# Designing a helical minibinder against a Bacteroidales ATPase

The target is an ATPase from a Bacteroidales bacterium, and the sequence used may be just one domain of it.

Target sequence: MRNFKKTFNINAEPSDIYSALTNPYTIELWSGYPAIMPSKAGEEFNMWDGDICGKIIDLVPDKKVVQEWYFGDRELESLVTITITGNGGITAVTVEHTNIPVEDYTNIAEGWNEYYMGAIKRFYNPNF

Starting binder, 89 residues: MARRKSRAEREQEVDALEAAARLLARLAEGLRGFMTEEQYDFVEEMLEEVDEVIEAFEAGDPNFDASYILSEARELLRELRELARRRRR

Computed backbone of the complex, before any changes:
Amino acid sequence: MRNFKKTFNINAEPSDIYSALTNPYTIELWSGYPAIMPSKAGEEFNMWDGDICGKIIDLVPDKKVVQEWYFGDRELESLVTITITGNGGITAVTVEHTNIPVEDYTNIAEGWNEYYMGAIKRFYNPNF
Amino acid sequence: MARRKSRAEREQEVDALEAAARLLARLAEGLRGFMTEEQYDFVEEMLEEVDEVIEAFEAGDPNFDASYILSEARELLRELRELARRRRR
């Protein structure tokens, strides 16, 4: 099992970052895929046609999202904690993802950088 | 199971639509020199339609439905972002 931790600096307000993580219609805009993302702890979510799915553990508006991500048939709890810290301009978004199966780690880490947080960053700050 | 969208779900649609509109406006302004007048006018018409949909939501329109305009905005965003990628070189 491996852990991933990285802070992404995104030029967007904390509420915009929180919406990008929790609003299924905003998720579809930046990800390109329909999402199931309930607003209540204990309910299951689904992103990228099921490639990433799990359960919402805790939600603190504009500040924190905690999810369990499902990996195969294993019973190990893989937790994602996303903490949003922003004050006047650049928002720091810290992802801590624990208990990633070793065989999935490279794909998960690339996903955080390129297809998740990278995509959210490009969504709010398009280059032209 | 609810058959129709709740007020909270409609608010999520409107929030997403407002975010999309802000990005469309920024992209169109930054790409103005690379767009035809027709393309630019299409973005402006989309932004006007978004404003009308938001006003309908705020007025409590019982027939409120943002799904079509949100789908249109998503496709236009995808197109403008692709144009921006090609022009950055």

The structures and binding outcomes described here are all predictions, with no affinity measurements behind them.

The binder lays helices 1 and 3 across two neighbouring patches of the target. At one, binder Q12, E13, A16 and L70 surround target Y25, while binder R22 and R74 form salt bridges with target D16 and E28, respectively. The other is the target's C-terminal stretch, R122 to F128. Here binder L23 lies against target F123 and Y124, L27 against P126 and F128, and A84 against F128. Binder R26 and R88 hydrogen-bond to the target backbone, and binder R81 sits near the like charge of target R122.

Each variant is built on and compared with the working design, the best one so far. All changes are at binder positions.

## Helix 1 and the target's aromatic residues

Variant 1 changes L to I at position 23 and R to K at position 85, and the modelled interface improves. In helix 1, I23 covers target F123 and Y124 as leucine did, while position 85 in helix 3 has no lasting target contact with either side chain. Binder A84 loosens its contact with target F128. The branched isoleucine may fit the rings better, but the contacts do not explain the gain or say which change supplies it. Both changes enter the working design.

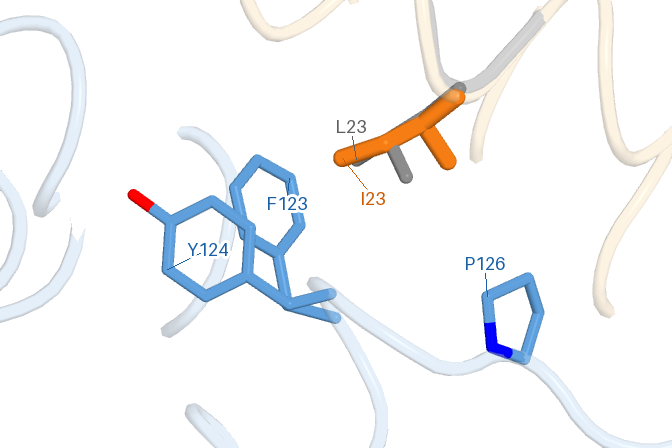
L to I at position 23 beside target F123, Y124 and P126, with the old side chain gray, the new one orange and target residues blue. These views use one predicted model apiece and draw its polar contacts as dashes; the discussion ignores those that don't recur across predictions.

Variant 2 combines A to D at position 16 with L to F at position 77. The predicted effect is strongly negative, and the binder can no longer be placed reliably. A16 had rested against target Y25, and L77 in helix 3 had only grazed target L29 and F123. Burying a charge against the tyrosine could be costly, as could crowding by the new ring. Neither change is kept.

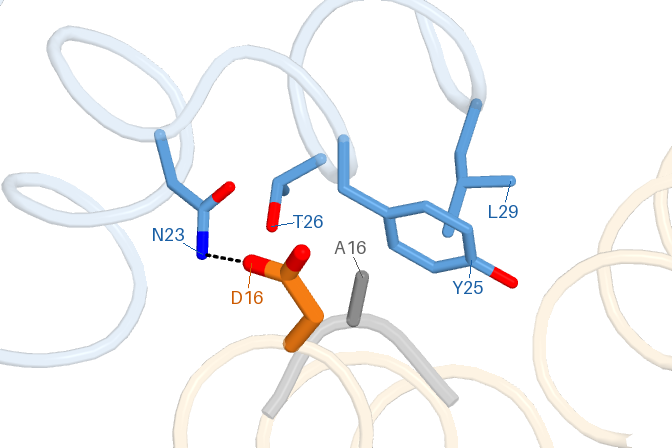
A to D at position 16, with target N23, Y25, T26 and L29.

With E to I at position 13 and L to W at position 27, variant 3 sees the modelled interface deteriorate. I13 still meets target Y25, and W27 still meets target P126 and F128. Helix 3 contacts shift: L70 reaches target E28 and L29, and R74 trades L29 for G32. The bulky tryptophan may disturb how the binder sits, though its effect is not isolated. The pair is dropped.

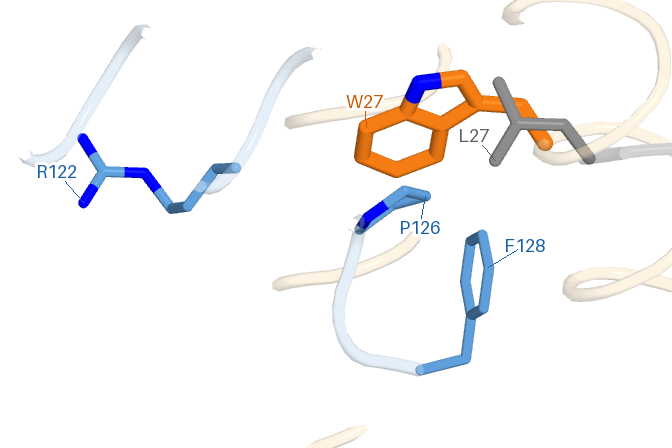
L to W at position 27, with target R122, P126 and F128.

Variant 4 changes L to G at position 31 and A to Y at position 84, with a negative predicted effect. Y84 presses on target N127 and F128, which alanine only brushed, and binder L70 gains target L29. However, G31 gives up leucine's contact with F128, and binder L27 loses that ring too. Thinner hydrophobic cover from helix 1 is a plausible cause, and glycine also tends to destabilize helices. The working design stands.

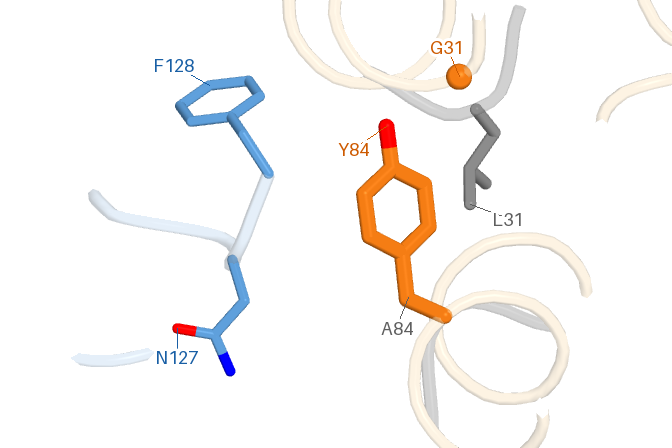
A to Y at position 84 and L to G at position 31, with target N127 and F128.

## The backbone of the target's C-terminal stretch

Variant 5, I to K at position 23 with L to F at position 70, leaves the modelled interface about as good as before. K23 keeps target F123, loses Y124 and hydrogen-bonds to the backbone of R122, F123 and N125. F70 adds target L29 to its Y25 contact, and binder A20 and L77 also reach L29. Meanwhile, binder R26 loses its bond to target Y124 and takes over the P126 contact from L27. Gains and losses appear to cancel, and neither change is adopted.

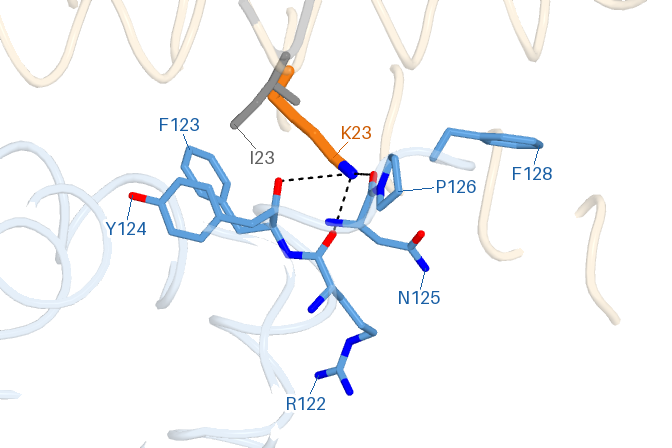
I to K at position 23, with target R122 through P126 and F128.

In variant 6, R to I at position 26 and G to Y at position 30 have a neutral predicted effect. I26 exchanges the bond to the target Y124 backbone for contact with P126, which binder I23 also reaches. Y30 meets target N127, where glycine only skimmed F128, but binder L27 and L31 both lose F128. Contact seems to be redistributed without benefit, and the pair is set aside.

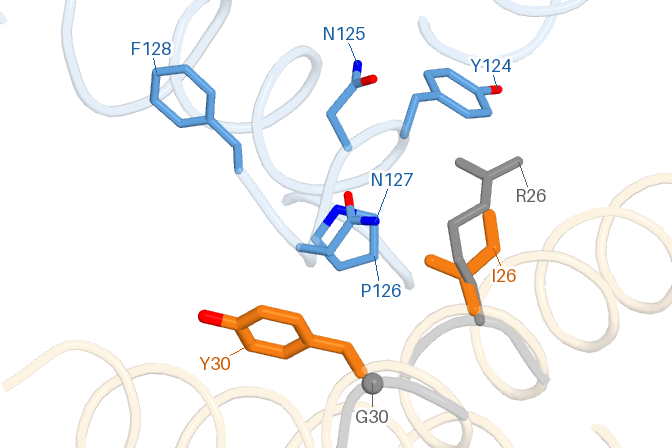
R to I at position 26 and G to Y at position 30, with target Y124 through F128.

Variant 7 changes R to K at position 26 and R to A at position 88, and the prediction holds level. Lysine, also a hydrogen-bond donor, preserves the bond to the target Y124 backbone. A88, in the binder's terminal loop, still touches target F128 but loses N127 and its backbone bond, suggesting that this bond matters little. Both arginines stay.

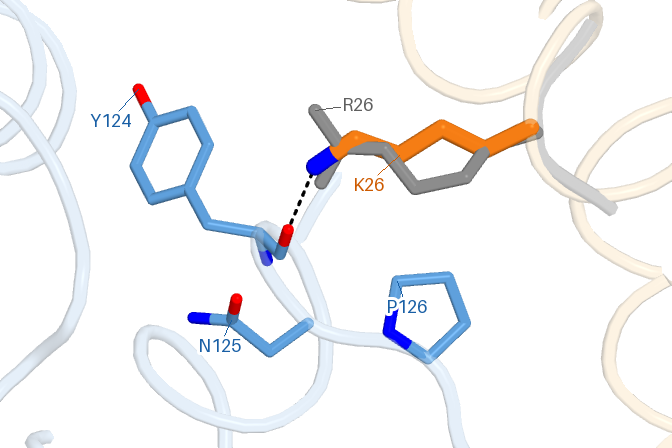
R to K at position 26, with target Y124, N125 and P126.

## Between target Y25 and P126

Variant 8 changes A to F at position 16 and A to S at position 20. The modelled interface deteriorates sharply, leaving no dependable binding pose. The two helix 1 alanines had sat against target Y25 and at the edge of L29, respectively. Aspartate and phenylalanine at position 16 both accompany a collapse, which suggests there is little room, although neither is tested alone. The alanines are retained.

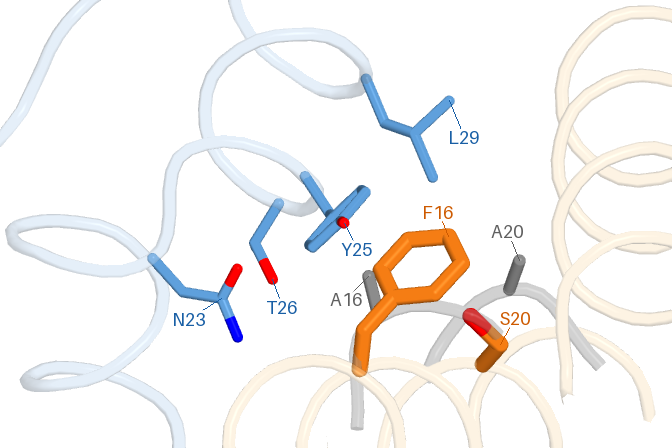
A to F at position 16 and A to S at position 20, with target N23, Y25, T26 and L29.

For variant 9, I to Y at position 23 and A to S at position 84, the predicted effect is strongly negative. Y23 keeps target F123 but moves from Y124 to P126, and binder R74 loses target L29. S84 gains a hydrogen bond to the target N127 backbone. Lysine at 23 also lost Y124 without a net penalty, so a rigid ring fitting poorly is a likelier explanation, though the serine may contribute. Both changes are discarded.

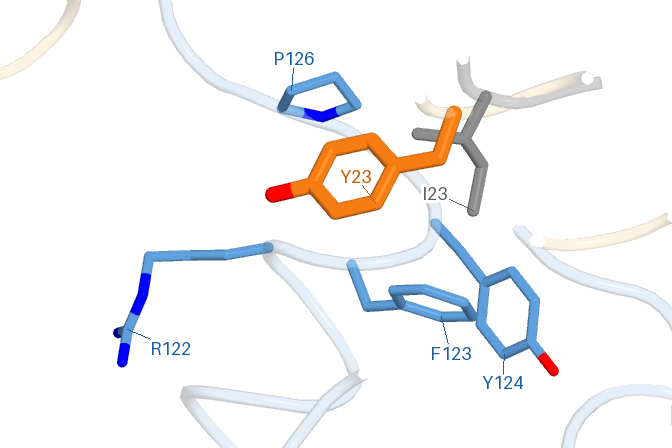
I to Y at position 23, with target R122, F123, Y124 and P126.

Variant 10 changes A to I at position 19 and R to F at position 81, and the predicted effect is positive. Alanine made no lasting contact, whereas I19 reaches from helix 1 to target F123 and Y124. From helix 3, F81 lies against target F123 and P126, giving up the bond that arginine made to the R122 backbone in the working design. Binder R26 also gains P126. The pair probably buries more of this hydrophobic patch while removing a positive charge near R122. Both changes are carried forward, with no way to divide the credit.

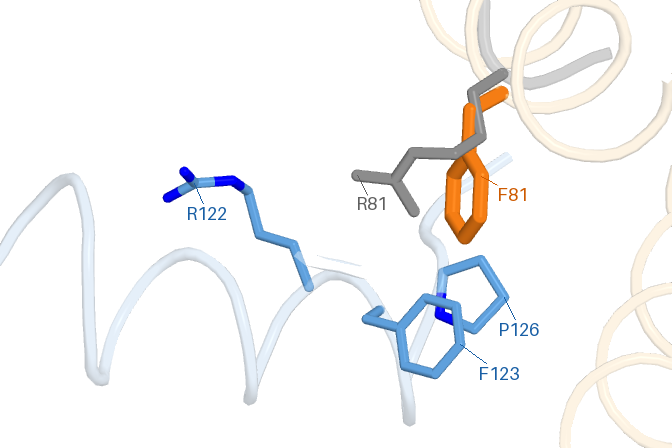
R to F at position 81, with target R122, F123 and P126.

Variant 11, E to L at position 44 and A to M at position 84, makes no appreciable predicted difference. Position 44, in helix 2, remains out of contact. M84 extends alanine's contact with target F128 to P126 and N127, but binder F81 loses P126 and R88 loses F128. Methionine seems merely to take over its neighbours' contacts, and the variant is not kept.

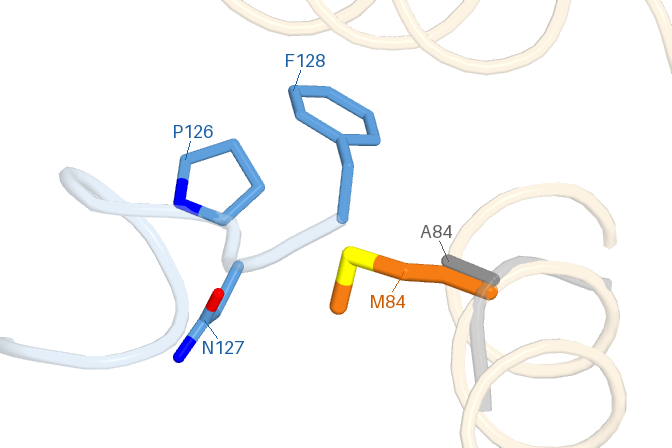
A to M at position 84, with target P126, N127 and F128.

## The Y25 patch and the interface rim

In variant 12, S to D at position 67 and L to Y at position 70 leave the modelled interface no better or worse. Position 67 in helix 3 makes no lasting contact either way. Y70 keeps leucine's contact with target Y25, adds a bond to its backbone and reaches L29, as does binder L77. These extra contacts bring no evident benefit, and neither change is retained.

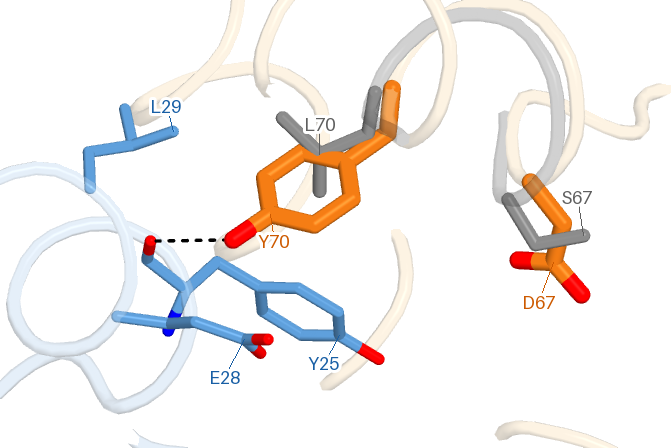
L to Y at position 70 and S to D at position 67, with target Y25, E28 and L29.

Variant 13 pairs E to Q at position 13 with F to Y at position 81, for a neutral predicted effect. Q13 stays against target Y25. Y81 preserves the contacts with target F123 and P126 and adds a bond to the F123 backbone, while binder R26 loses P126. Either ring seems to serve, and the working design is unchanged.

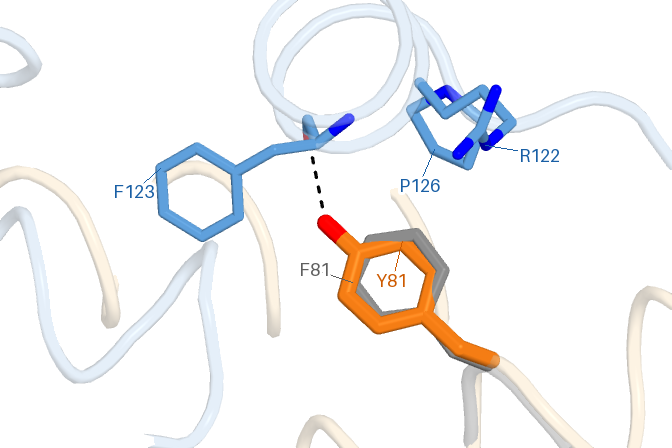
F to Y at position 81, with target R122, F123 and P126.

Variant 14 combines E to Q at position 13 with L to Y at position 70, and the prediction is essentially unmoved. Q13 holds target Y25, Y70 again bonds to its backbone, and binder Y70 and L77 reach target L29. The new bond may only repay the cost of taking the hydroxyl out of water. The pair is not adopted.

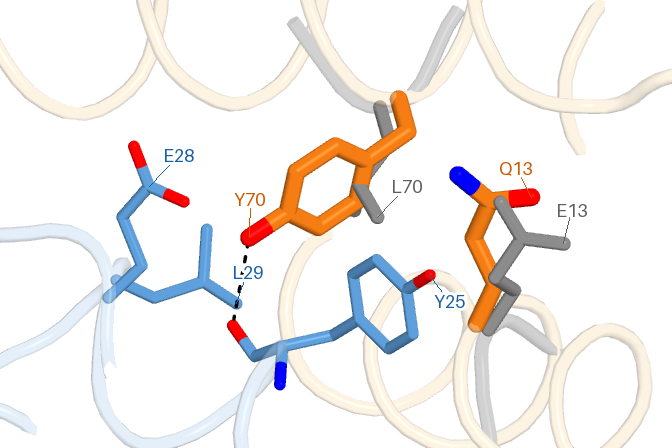
L to Y at position 70 and E to Q at position 13, with target Y25, E28 and L29.

Changing E to Q at both positions 13 and 72, in variant 15, has a negligible predicted effect. Position 72 in helix 3 stays clear of the target, and Q13 meets target Y25 as glutamate did. That contact apparently needs no charge. Both glutamates remain.

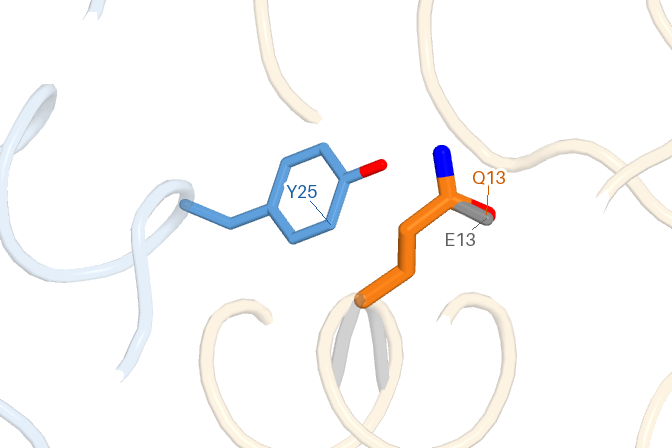
E to Q at position 13, with target Y25.

Variant 16 changes R to K at position 74 and R to A at position 88, and the modelled interface holds steady. K74 keeps the salt bridge to target E28 and the L29 contact, and also touches G32 and bonds to its backbone. A88 loses target N127 and only grazes F128. Either positive side chain appears to suit E28, and the variant is set aside.

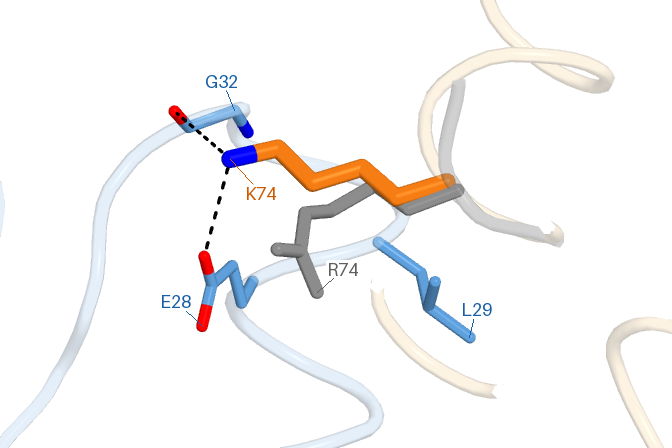
R to K at position 74, with target E28, L29 and G32.

With E to Q at position 13 and F to Y at position 42, variant 17 is also neutral in the prediction. Q13 retains target Y25, and position 42 in helix 2 has no lasting target contact with either ring. The contacts are effectively the same, and neither change is taken up.

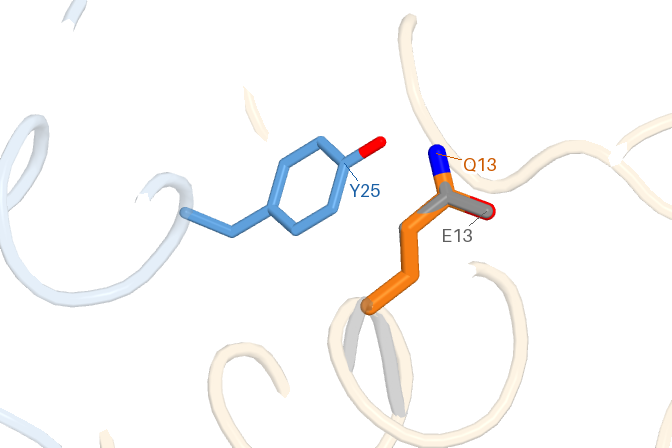
E to Q at position 13, with target Y25.

Variant 18 changes Q to H at position 12 and E to M at position 13, with no clear predicted effect. H12 keeps the contacts with target N23 and Y25, along with the hydrogen bond to N23, which involves backbone and can plausibly survive a side-chain swap. M13 still meets Y25. The working design stays as it is.

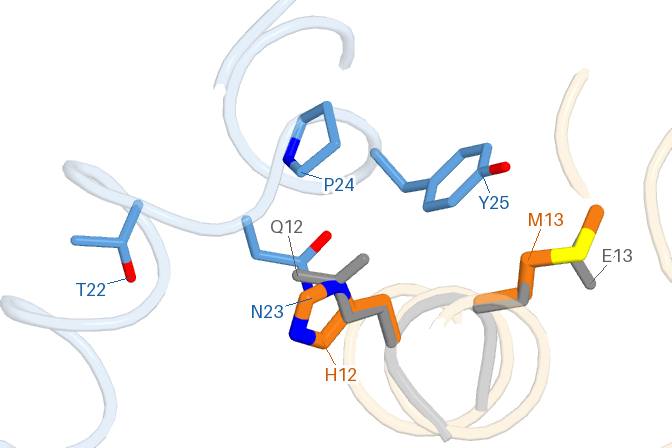
Q to H at position 12 and E to M at position 13, with target T22, N23, P24 and Y25.

In variant 19, R to K at position 26 and L to I at position 77 leave the modelled interface on a par with the working design. K26 keeps the bond to the target Y124 backbone and the P126 contact. I77, like leucine, only brushes target L29 and F123, while binder A20 gains L29. These conservative changes seem tolerated but are not kept.

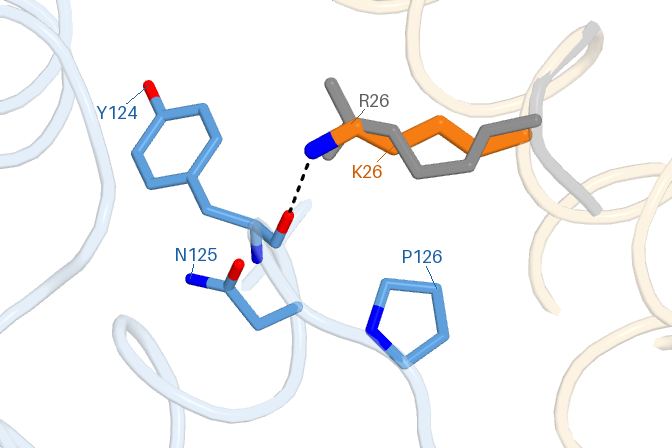
R to K at position 26, with target Y124, N125 and P126.

## The whole interface

The best design is variant 10, with I19, I23, F81 and K85 replacing the starting residues. Its modelled interface is confidently placed and greatly improved over the start.

Final binder: MARRKSRAEREQEVDALEIAARILARLAEGLRGFMTEEQYDFVEEMLEEVDEVIEAFEAGDPNFDASYILSEARELLRELFELAKRRRR

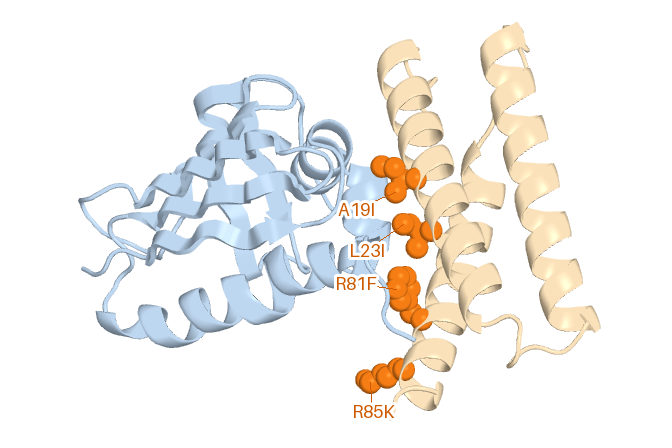
The final complex, with the target pale blue, the binder pale orange and side chains that differ from the start as orange spheres.

The predictions favor hydrophobic cover over target F123, Y124 and P126, supplied by isoleucine at binder positions 19 and 23 and phenylalanine or tyrosine at 81. They also favor keeping binder L27 and L31 against target F128, and a small alanine at position 16 against target Y25.

Around this core, the modelled interface keeps binder R22 paired with target D16, a contact never varied, and accepts arginine or lysine at 74 opposite target E28 and at 26 beside the Y124 backbone. Positions 12, 13, 70 and 88 tolerate alternatives, and extra backbone hydrogen bonds bring no predicted gain in the variants that add them.

The predictions argue most strongly against charge or bulk at position 16 and tyrosine at 23, and also against tryptophan at 27 and glycine at 31. Each was tested alongside another change, so their partners remain suspect too: F77, S20, S84, I13 and Y84.